# Notes on a designed minibinder for a DUF3168 domain-containing protein

The most distinctive residue of this site is a phenylalanine in a surface loop, a large greasy ring followed directly by three acidic residues. A binder that settles here has to satisfy an oily surface and a negatively charged one side by side. The target is a DUF3168 domain-containing protein from a bacterium.

Target sequence: MKNFDTVVLITENMQKALCAEGVNFSLCAFEDDSALPASLLPHGQIFYTGETFEYAHGQRPVYAEAGFVVKLLFNAKDAQALTRDGQMWAHRVRGALTIDALNSGGLAIVKRVSRVSITGVDVSNKATLSKMTCRLSVRYREA

Starting minibinder: SDMVRRTRAQIRNNKRLFRKFTREVRANMDGGAADKEVELLRKYFRGEHRYLMSLLRAAQEEAAQ

Backbone model:
Amino acid sequence: MKNFDTVVLITENMQKALCAEGVNFSLCAFEDDSALPASLLPHGQIFYTGETFEYAHGQRPVYAEAGFVVKLLFNAKDAQALTRDGQMWAHRVRGALTIDALNSGGLAIVKRVSRVSITGVDVSNKATLSKMTCRLSVRYREA
Amino acid sequence: SDMVRRTRAQIRNNKRLFRKFTREVRANMDGGAADKEVELLRKYFRGEHRYLMSLLRAAQEEAAQ
Repeated sequence: MKNFDTVVLITENMQKALCAEGVNFSLCAFEDDSALPASLLPHGQIFYTGETFEYAHGQRPVYAEAGFVVKLLFNAKDAQALTRDGQMWAHRVRGALTIDALNSGGLAIVKRVSRVSITGVDVSNKATLSKMTCRLSVRYREA
Repeated sequence: SDMVRRTRAQIRNNKRLFRKFTREVRANMDGGAADKEVELLRKYFRGEHRYLMSLLRAAQEEAAQ
């Protein structure tokens, strides 16, 4: 299976696993979170950040390491709700993105590593628009 | 190819979601505010559509090789 197909399948497995948590996840990479319509919240995005290759003998890659960012945007009434809801979403997102979930369909995923951050996105005179960001790396064997 | 088929399904689902959220907005908001929110939805789903079309083109090119 070509590398393009594998990365797209991993992305689809991520989307399926995350949508099971009851929130739609889009695959579009947006330049600006402020363009997100309020009516979609809570809403998630899966962004592919690129990939590096590991070679063994010769020029053919043996493994690839693909980077992803999973963003979840949500409304919080105040700073306490921001922390509580952001921690809850961080837990649910990391719990959904297991190696088994990402390997659905027989992929050869060897390693998943993730890091999470929670930030306020908009603190104007309305409820705080907030963002939970999970940055992850997925290492898989070239088929 | 399978990637062409999967990507076409994602494009169909993107259109379905746009229609779903547009209906919900118009059912729950008054005219001017609804129009404004629907325009934001349209821009968002148009961006997703453009991304999915770029994937479709890449999948079609690969399948033609």

That phenylalanine is the target's Phe30, and the acids are Glu31, Asp32 and Asp33. The loop runs on through Ala35, Leu36 and Pro37 to a short helix at Ala38, Ser39 and Leu40. A second patch, on another helix, offers Phe4, Asp5, Val8, Leu9 and Glu12. The starting binder laid two helices across both patches. Structures and rankings alike were computed by a model that scored predicted interfaces; nothing was measured, and whether any of these designs really binds is unknown. Each step below was compared with the running best.

Step 1. The mutation was Glu48 to Phe, on the binder's second helix. The modelled interaction got weaker, so the starting design remained the running best. Glu48 had packed against the target's Ser26 and Cys28, and its side chain had hydrogen-bonded to the backbone of Leu27 and Cys28. The model gave Phe48 no settled position. A likely reason is that phenylalanine, having no polar group, could not replace those hydrogen bonds.

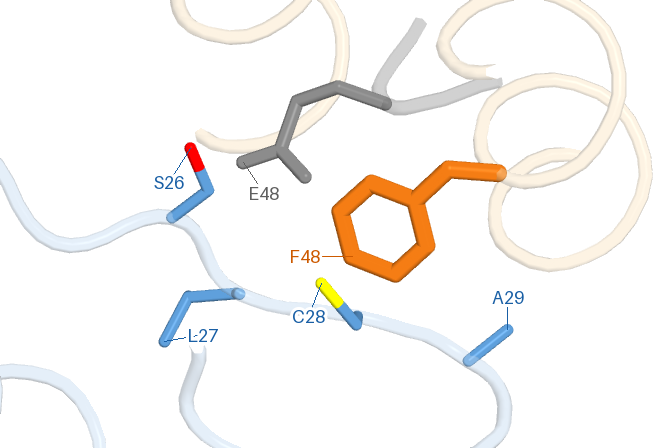
Glu48 to Phe, with the old side chain in gray, the new one in orange and the target's Ser26, Leu27, Cys28 and Ala29 in blue. These views use one predicted model apiece and draw its polar contacts as dashes; a bond that most other predictions lack is treated as absent in the text.

Step 2. Two mutations came together: Gln10 to Arg on the first helix and Tyr44 to Ile on the second. Predicted affinity was lower, and neither was kept. Gln10 had made only light contact with the target's Glu12, Gln15 and Leu27. Tyr44 had been far busier, hydrogen-bonding to Ser26 and His43 and packing on Phe30, Leu36, Pro37, Leu40 and His43. Isoleucine has neither the ring nor the hydroxyl, which may have mattered, but the pair was not separated and neither new residue was placed with confidence.

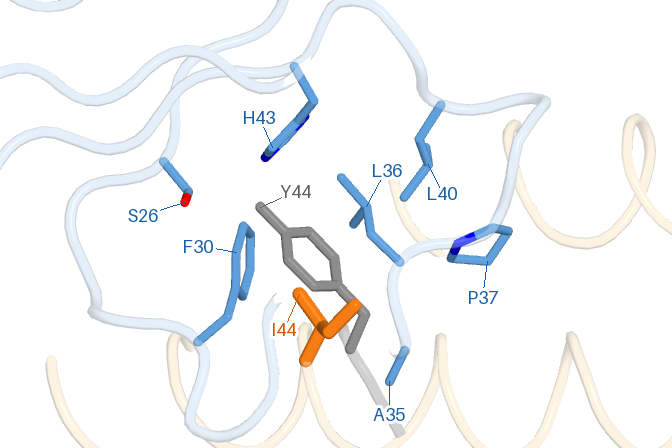
Tyr44 to Ile, shown with the target's Ser26, Phe30, Ala35, Leu36, Pro37, Leu40 and His43.

Step 3. Three mutations were made at once: Phe21 to Gly on the first helix, with Glu48 to Pro and Glu62 to Arg on the second. This design ranked higher and became the running best. Gly21 gave up Phe21's packing on the target's Leu40, and Pro48 kept contact with Ser26 but lost the hydrogen bonds of Glu48. At position 62, an acid close to the target's Asp5 gave way to a base that formed a salt bridge with it and also packed on Met1. That exchange of repulsion for attraction plausibly helped, though the three changes cannot be credited separately.

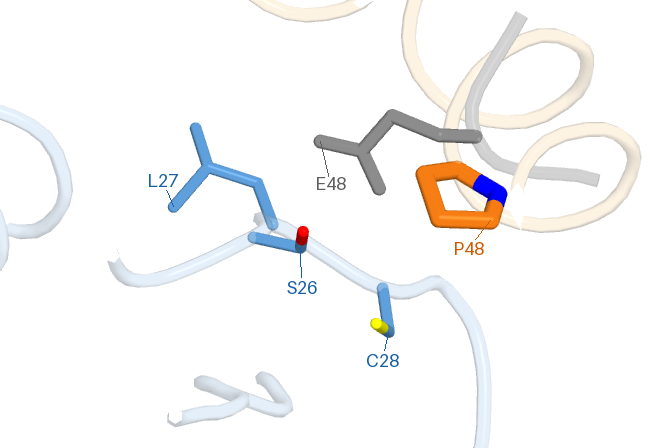
Glu48 to Pro, shown with the target's Ser26, Leu27 and Cys28.

Step 4. The mutation was Gly47 to Glu, on the second helix. The new design was less likely to bind, by the model, and was dropped. Gly47 had made no steady contact with the target, so nothing obvious was lost there. Glu47 had no reliable placement, so the contacts do not explain the result.

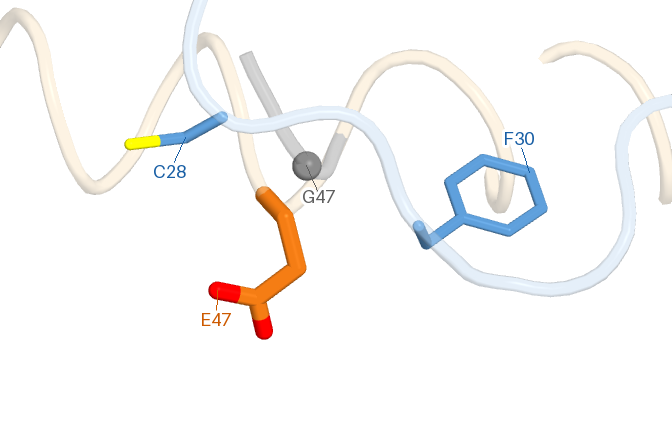
Gly47 to Glu, shown with the target's Cys28 and Phe30.

Step 5. Two second-helix mutations were combined: Glu37 to Met and Leu52 to Phe. Predicted affinity was far lower, and the running best stood. The side chain of Glu37 had hydrogen-bonded to the target's Ser39 and to the backbone of Ala38 and Ser39, while also packing on Pro37 and Ser39. Leu52 had only brushed Leu27. Methionine cannot make hydrogen bonds of that kind, a probable part of the loss, but Phe52 was present too and neither residue settled in the model.

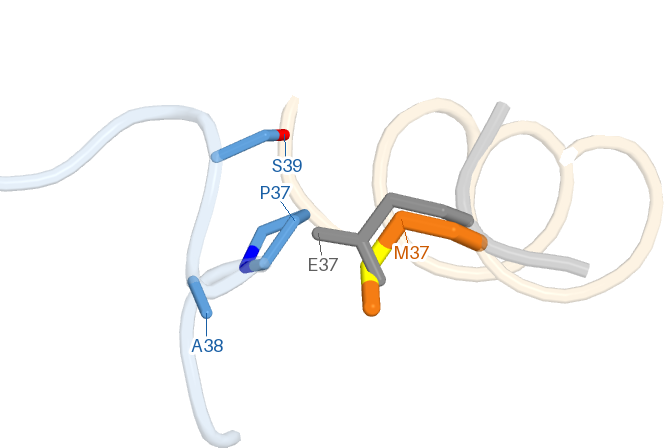
Glu37 to Met, laid onto the earlier design's pose, shown with the target's Pro37, Ala38 and Ser39.

Step 6. The mutations were Gly21 to Pro on the first helix and Gly47 to Glu on the second. The modelled interaction became far stronger, and both were carried forward. Pro21 touched the target's Ser39 and Leu40 only lightly. Glu47 now packed on Phe30 and Glu31, and its side chain hydrogen-bonded to the backbone of Glu31, despite sitting near that residue's like charge. Tyr44 gained packing on Phe30 and a hydrogen bond to the backbone of Asp32, while losing contacts with Ser26 and Leu40. Since Gly47 to Glu had ranked lower beside Gly21, the gain seems to have depended on the pairing; Pro21 was not tried without Glu47.

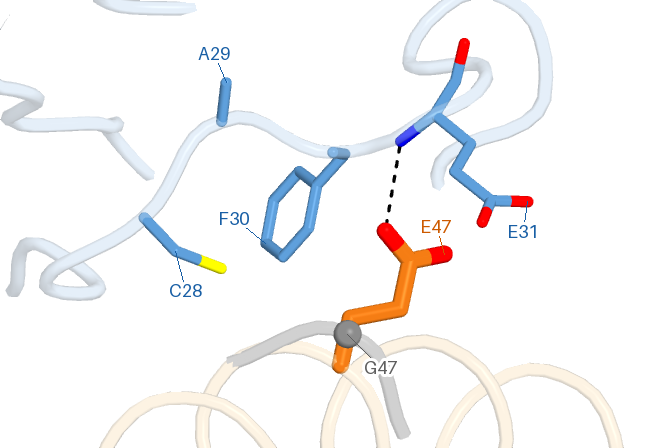
Gly47 to Glu, shown with the target's Cys28, Ala29, Phe30 and Glu31.

Step 7. The mutation was Thr7 to Ile, on the first helix. The design ranked higher and became the running best. Thr7 had made no steady contact with the target, whereas Ile7 packed on Phe4. Ala58 also gained packing on Phe4, while Leu55 lost its contact with Val8. The simplest inference is that a larger, greasier side chain suited the aromatic ring of Phe4.

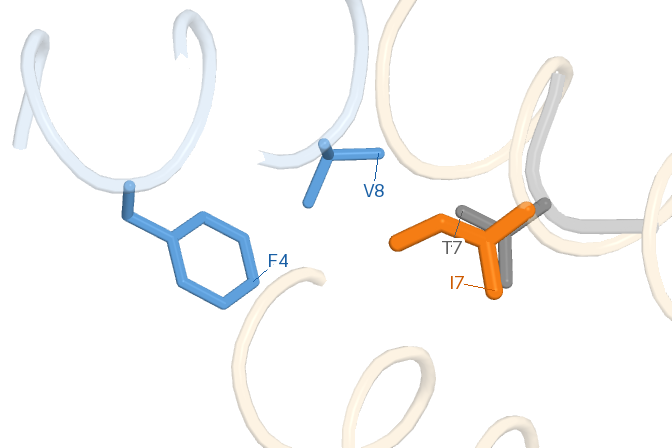
Thr7 to Ile, shown with the target's Phe4 and Val8.

Step 8. Three mutations came together: Ile7 to Asp on the first helix, with Tyr44 to Phe and Arg62 to Tyr on the second. The result was much less likely to bind, by the model, and was set aside. At stake were Ile7's packing on the target's Phe4, Tyr44's hydrogen bond to the backbone of Asp32, and Arg62's salt bridge with Asp5. The replacements brought a charge to a greasy contact, removed a hydroxyl and removed a positive charge. Any of these could have hurt, but no new side chain was confidently placed and the shares are unknown.

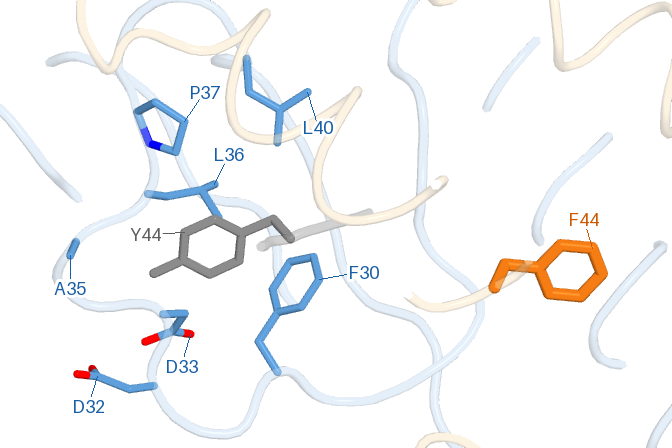
Tyr44 to Phe, laid onto the earlier design's pose, shown with the target's Phe30, Asp32, Asp33, Ala35, Leu36, Pro37 and Leu40.

Step 9. The mutations were Met3 to Gln on the first helix, with Glu37 to Gln and Arg62 to Met on the second. Predicted affinity fell a long way, and the running best was unchanged. Met3 had packed on the target's Asp5, Val8 and Leu9; Gln3 kept only Asp5. Gln37 lost the hydrogen bonds at Ser39 and merely grazed Pro37. Met62 still packed on Phe4 but, being uncharged, could not keep the salt bridge with Asp5. Losses at all three positions fit the drop, without showing which weighed most.

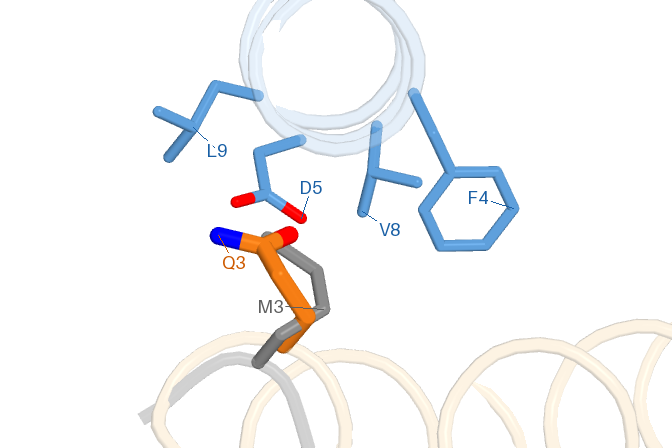
Met3 to Gln, shown with the target's Phe4, Asp5, Val8 and Leu9.

Step 10. The mutation was Glu47 to His, on the second helix. The modelled interaction got weaker, and Glu47 stayed. His47 still packed on the target's Phe30, but its other contacts moved from Glu31 to Cys28 and to a hydrogen bond with the backbone of Ala29. Tyr44 lost Phe30 and picked up Leu40 and His43. The different size and shape of histidine may have caused this shift, which replaced contacts rather than simply deleting them.

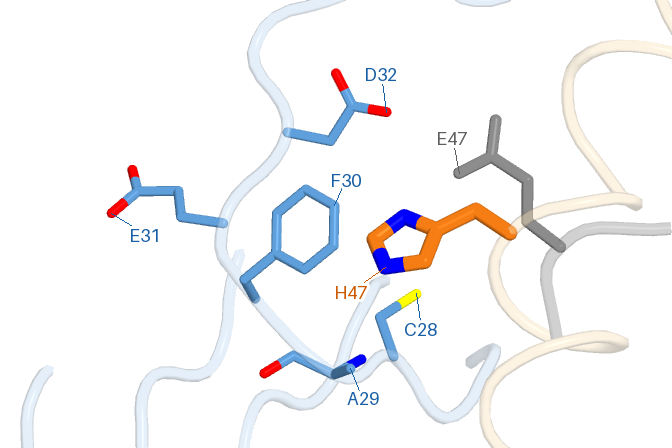
Glu47 to His, shown with the target's Cys28, Ala29, Phe30, Glu31 and Asp32.

Step 11. Two mutations were paired: Met3 to Ala on the first helix and Glu47 to Gly on the second. The design ranked far lower and was not kept. Ala3 skimmed the target's Phe4 and Asp5, losing Met3's packing on Val8 and Leu9. Gly47 lost the contacts with Phe30 and Glu31, leaving a faint touch on Cys28. Both replacements are much smaller, so lost reach is a reasonable explanation, though not one that can be divided between them.

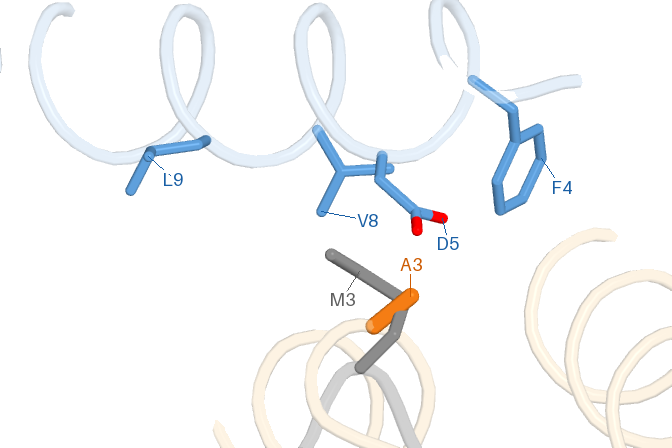
Met3 to Ala, shown with the target's Phe4, Asp5, Val8 and Leu9.

Step 12. The mutations were Glu37 to Lys and Leu52 to Phe, both on the second helix. By the model, binding became much less likely, and the running best held. Glu37 had been hydrogen-bonded to the target's Ser39, through both its side chain and its backbone. Lysine reverses the charge, which may not have suited that spot, but Phe52 came along as well and neither residue had a dependable pose.

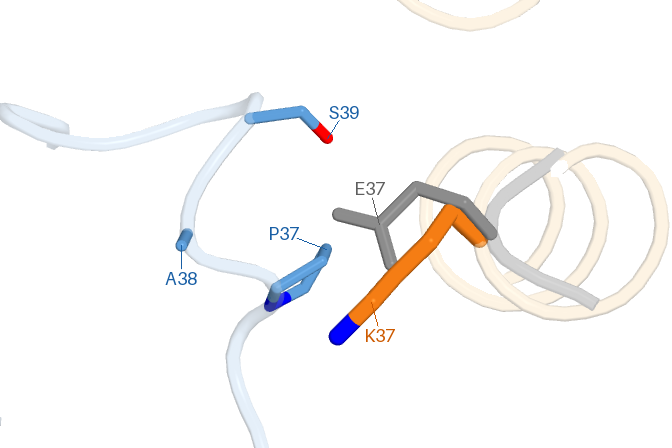
Glu37 to Lys, laid onto the earlier design's pose, shown with the target's Pro37, Ala38 and Ser39.

Step 13. The mutation was Glu37 to Asp, alone. Predicted affinity was again far lower, and Glu37 was retained. Aspartate has the same charge and the same acidic group on a shorter side chain, so length probably mattered in reaching the target's Ser39. The model did not place Asp37 firmly enough to confirm this.

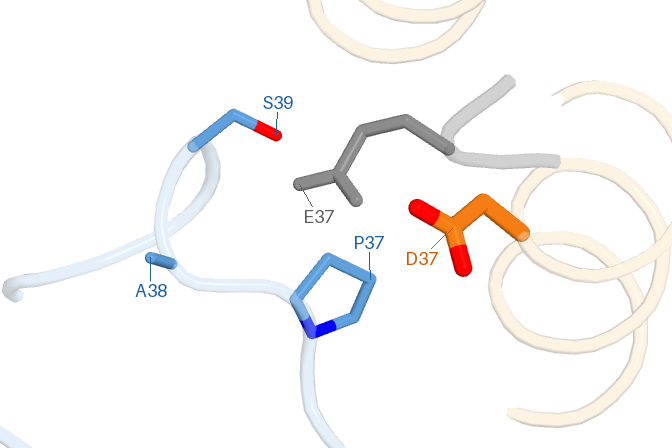
Glu37 to Asp, shown with the target's Pro37, Ala38 and Ser39.

Step 14. The mutation was Gln10 to Asn, on the first helix. It ranked about level with the running best, which was left as it was. Asn10 lost the hydrogen bond to the target's Glu12 but kept its packing on Leu27. That hydrogen bond apparently counted for little in the prediction.

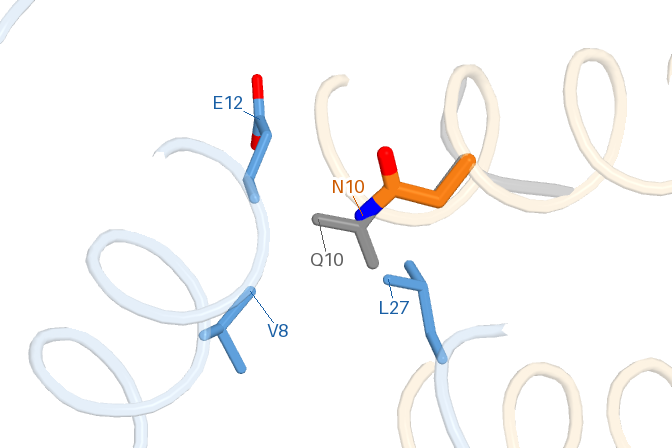
Gln10 to Asn, shown with the target's Val8, Glu12 and Leu27.

Step 15. The mutation was Pro21 to Leu, on the first helix. The design ranked lower, and Pro21 stayed. Both residues touched the target's Ser39 and Leu40 only lightly. Elsewhere, Gln10 lost Glu12 and Leu27 and Phe18 lost Leu40, while Glu37 and Tyr44 gained contacts. The local contacts do not explain the decline.

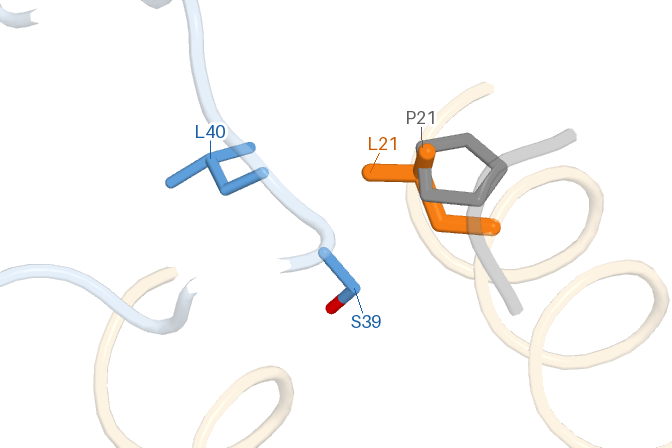
Pro21 to Leu, shown with the target's Ser39 and Leu40.

Step 16. The mutations were Arg6 to Asn on the first helix and Glu47 to Leu on the second. The modelled interaction was far weaker, and neither was adopted. Arg6 had packed on the target's Leu9 and formed a salt bridge with Glu12; Glu47 had held Phe30 and Glu31. Asparagine carries no charge for the salt bridge, and leucine cannot hydrogen-bond through its side chain. Both losses are plausible causes, but no firm pose was available to weigh them.

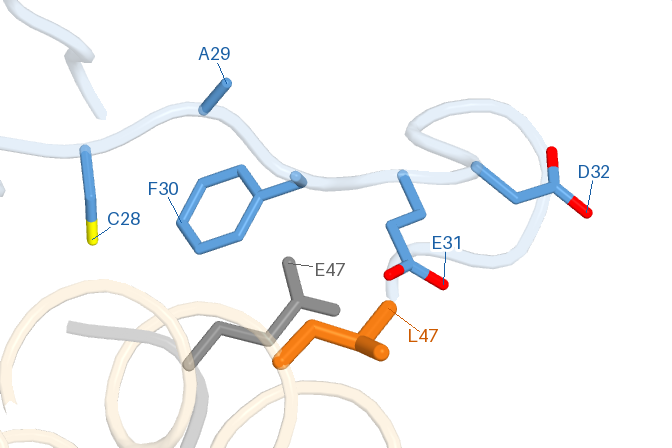
Glu47 to Leu, shown with the target's Cys28, Ala29, Phe30, Glu31 and Asp32.

Step 17. Three mutations were joined: Arg6 to Lys on the first helix, with Glu47 to Asn and Leu55 to Met on the second. Predicted affinity was far lower, and the running best stood. Lys6 kept the packing on the target's Leu9 and the salt bridge with Glu12, and Met55 still packed on Phe4. The visible change was at position 47, where Asn47 traded Glu31 for Cys28 and the backbone of Ala29 and Phe30. Tyr44 also lost Phe30. Suspicion therefore falls on Asn47, without proof.

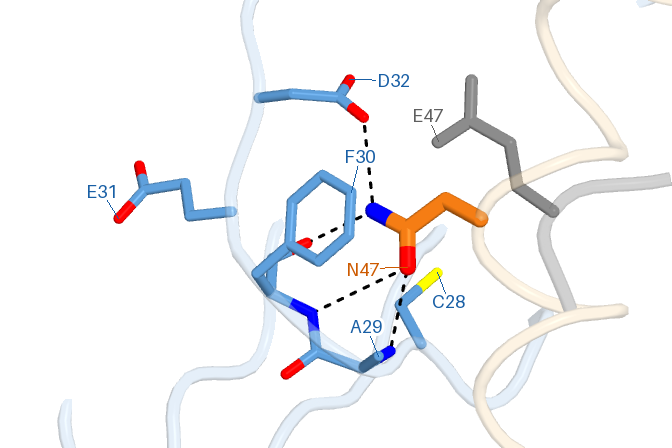
Glu47 to Asn, shown with the target's Cys28, Ala29, Phe30, Glu31 and Asp32.

The overall best was the design reached at step 7, carrying Ile7, Pro21, Glu47, Pro48 and Arg62. It ranked far higher than the starting design, and its predicted interface was a confident one.

Final sequence: SDMVRRIRAQIRNNKRLFRKPTREVRANMDGGAADKEVELLRKYFREPHRYLMSLLRAAQERAAQ

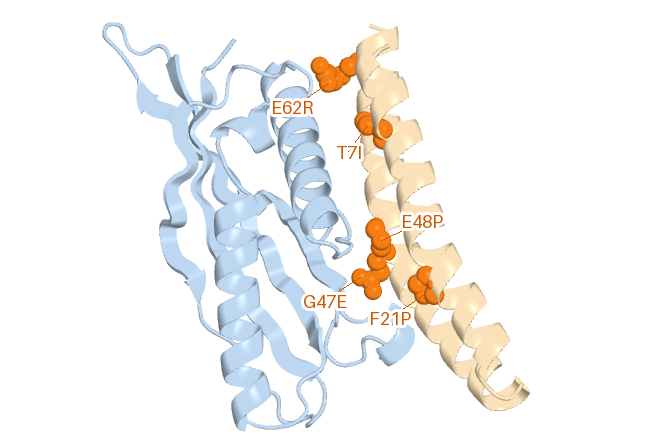
The whole final complex, with the target in pale blue, the binder in pale orange and the side chains that differ from the start as orange spheres.

What this target wants from a binder, as far as the predictions go, is a few well-matched polar contacts set among greasy ones. The clearest position is the binder's Glu37, facing the target's Ser39: even Asp, tried alone, ranked far lower, and Met, Gln and Lys fared no better in combinations. The predictions favor an acid of glutamate's full length there.

Beside the target's Phe30 and Glu31, they favor Glu47, but only with Pro21 in place. His47 alone ranked lower, and Gly, Leu and Asn did badly in company. Pro21 outranked Leu21 for reasons the contacts leave open. Tyr44, close to Phe30 and Pro37, is best left alone, though its replacements were never tested singly.

Around the target's Phe4, Val8 and Leu9, greasy side chains are favored: Ile7 helped by itself, and Met3 looks worth keeping, on evidence from combinations only. Near the target's Asp5, a positive charge such as Arg62 makes better sense than an acid, again without an isolated test. Arg6 pairs with Glu12 and is a sensible choice to keep, while Gln10 can become Asn at little predicted cost. At position 48, Phe ranked lower alone, and Pro arrived within a successful trio. The things to avoid are a shortened or neutralized Glu37, an acid beside Asp5, and the assumption that a mutation which failed in one background will fail in another.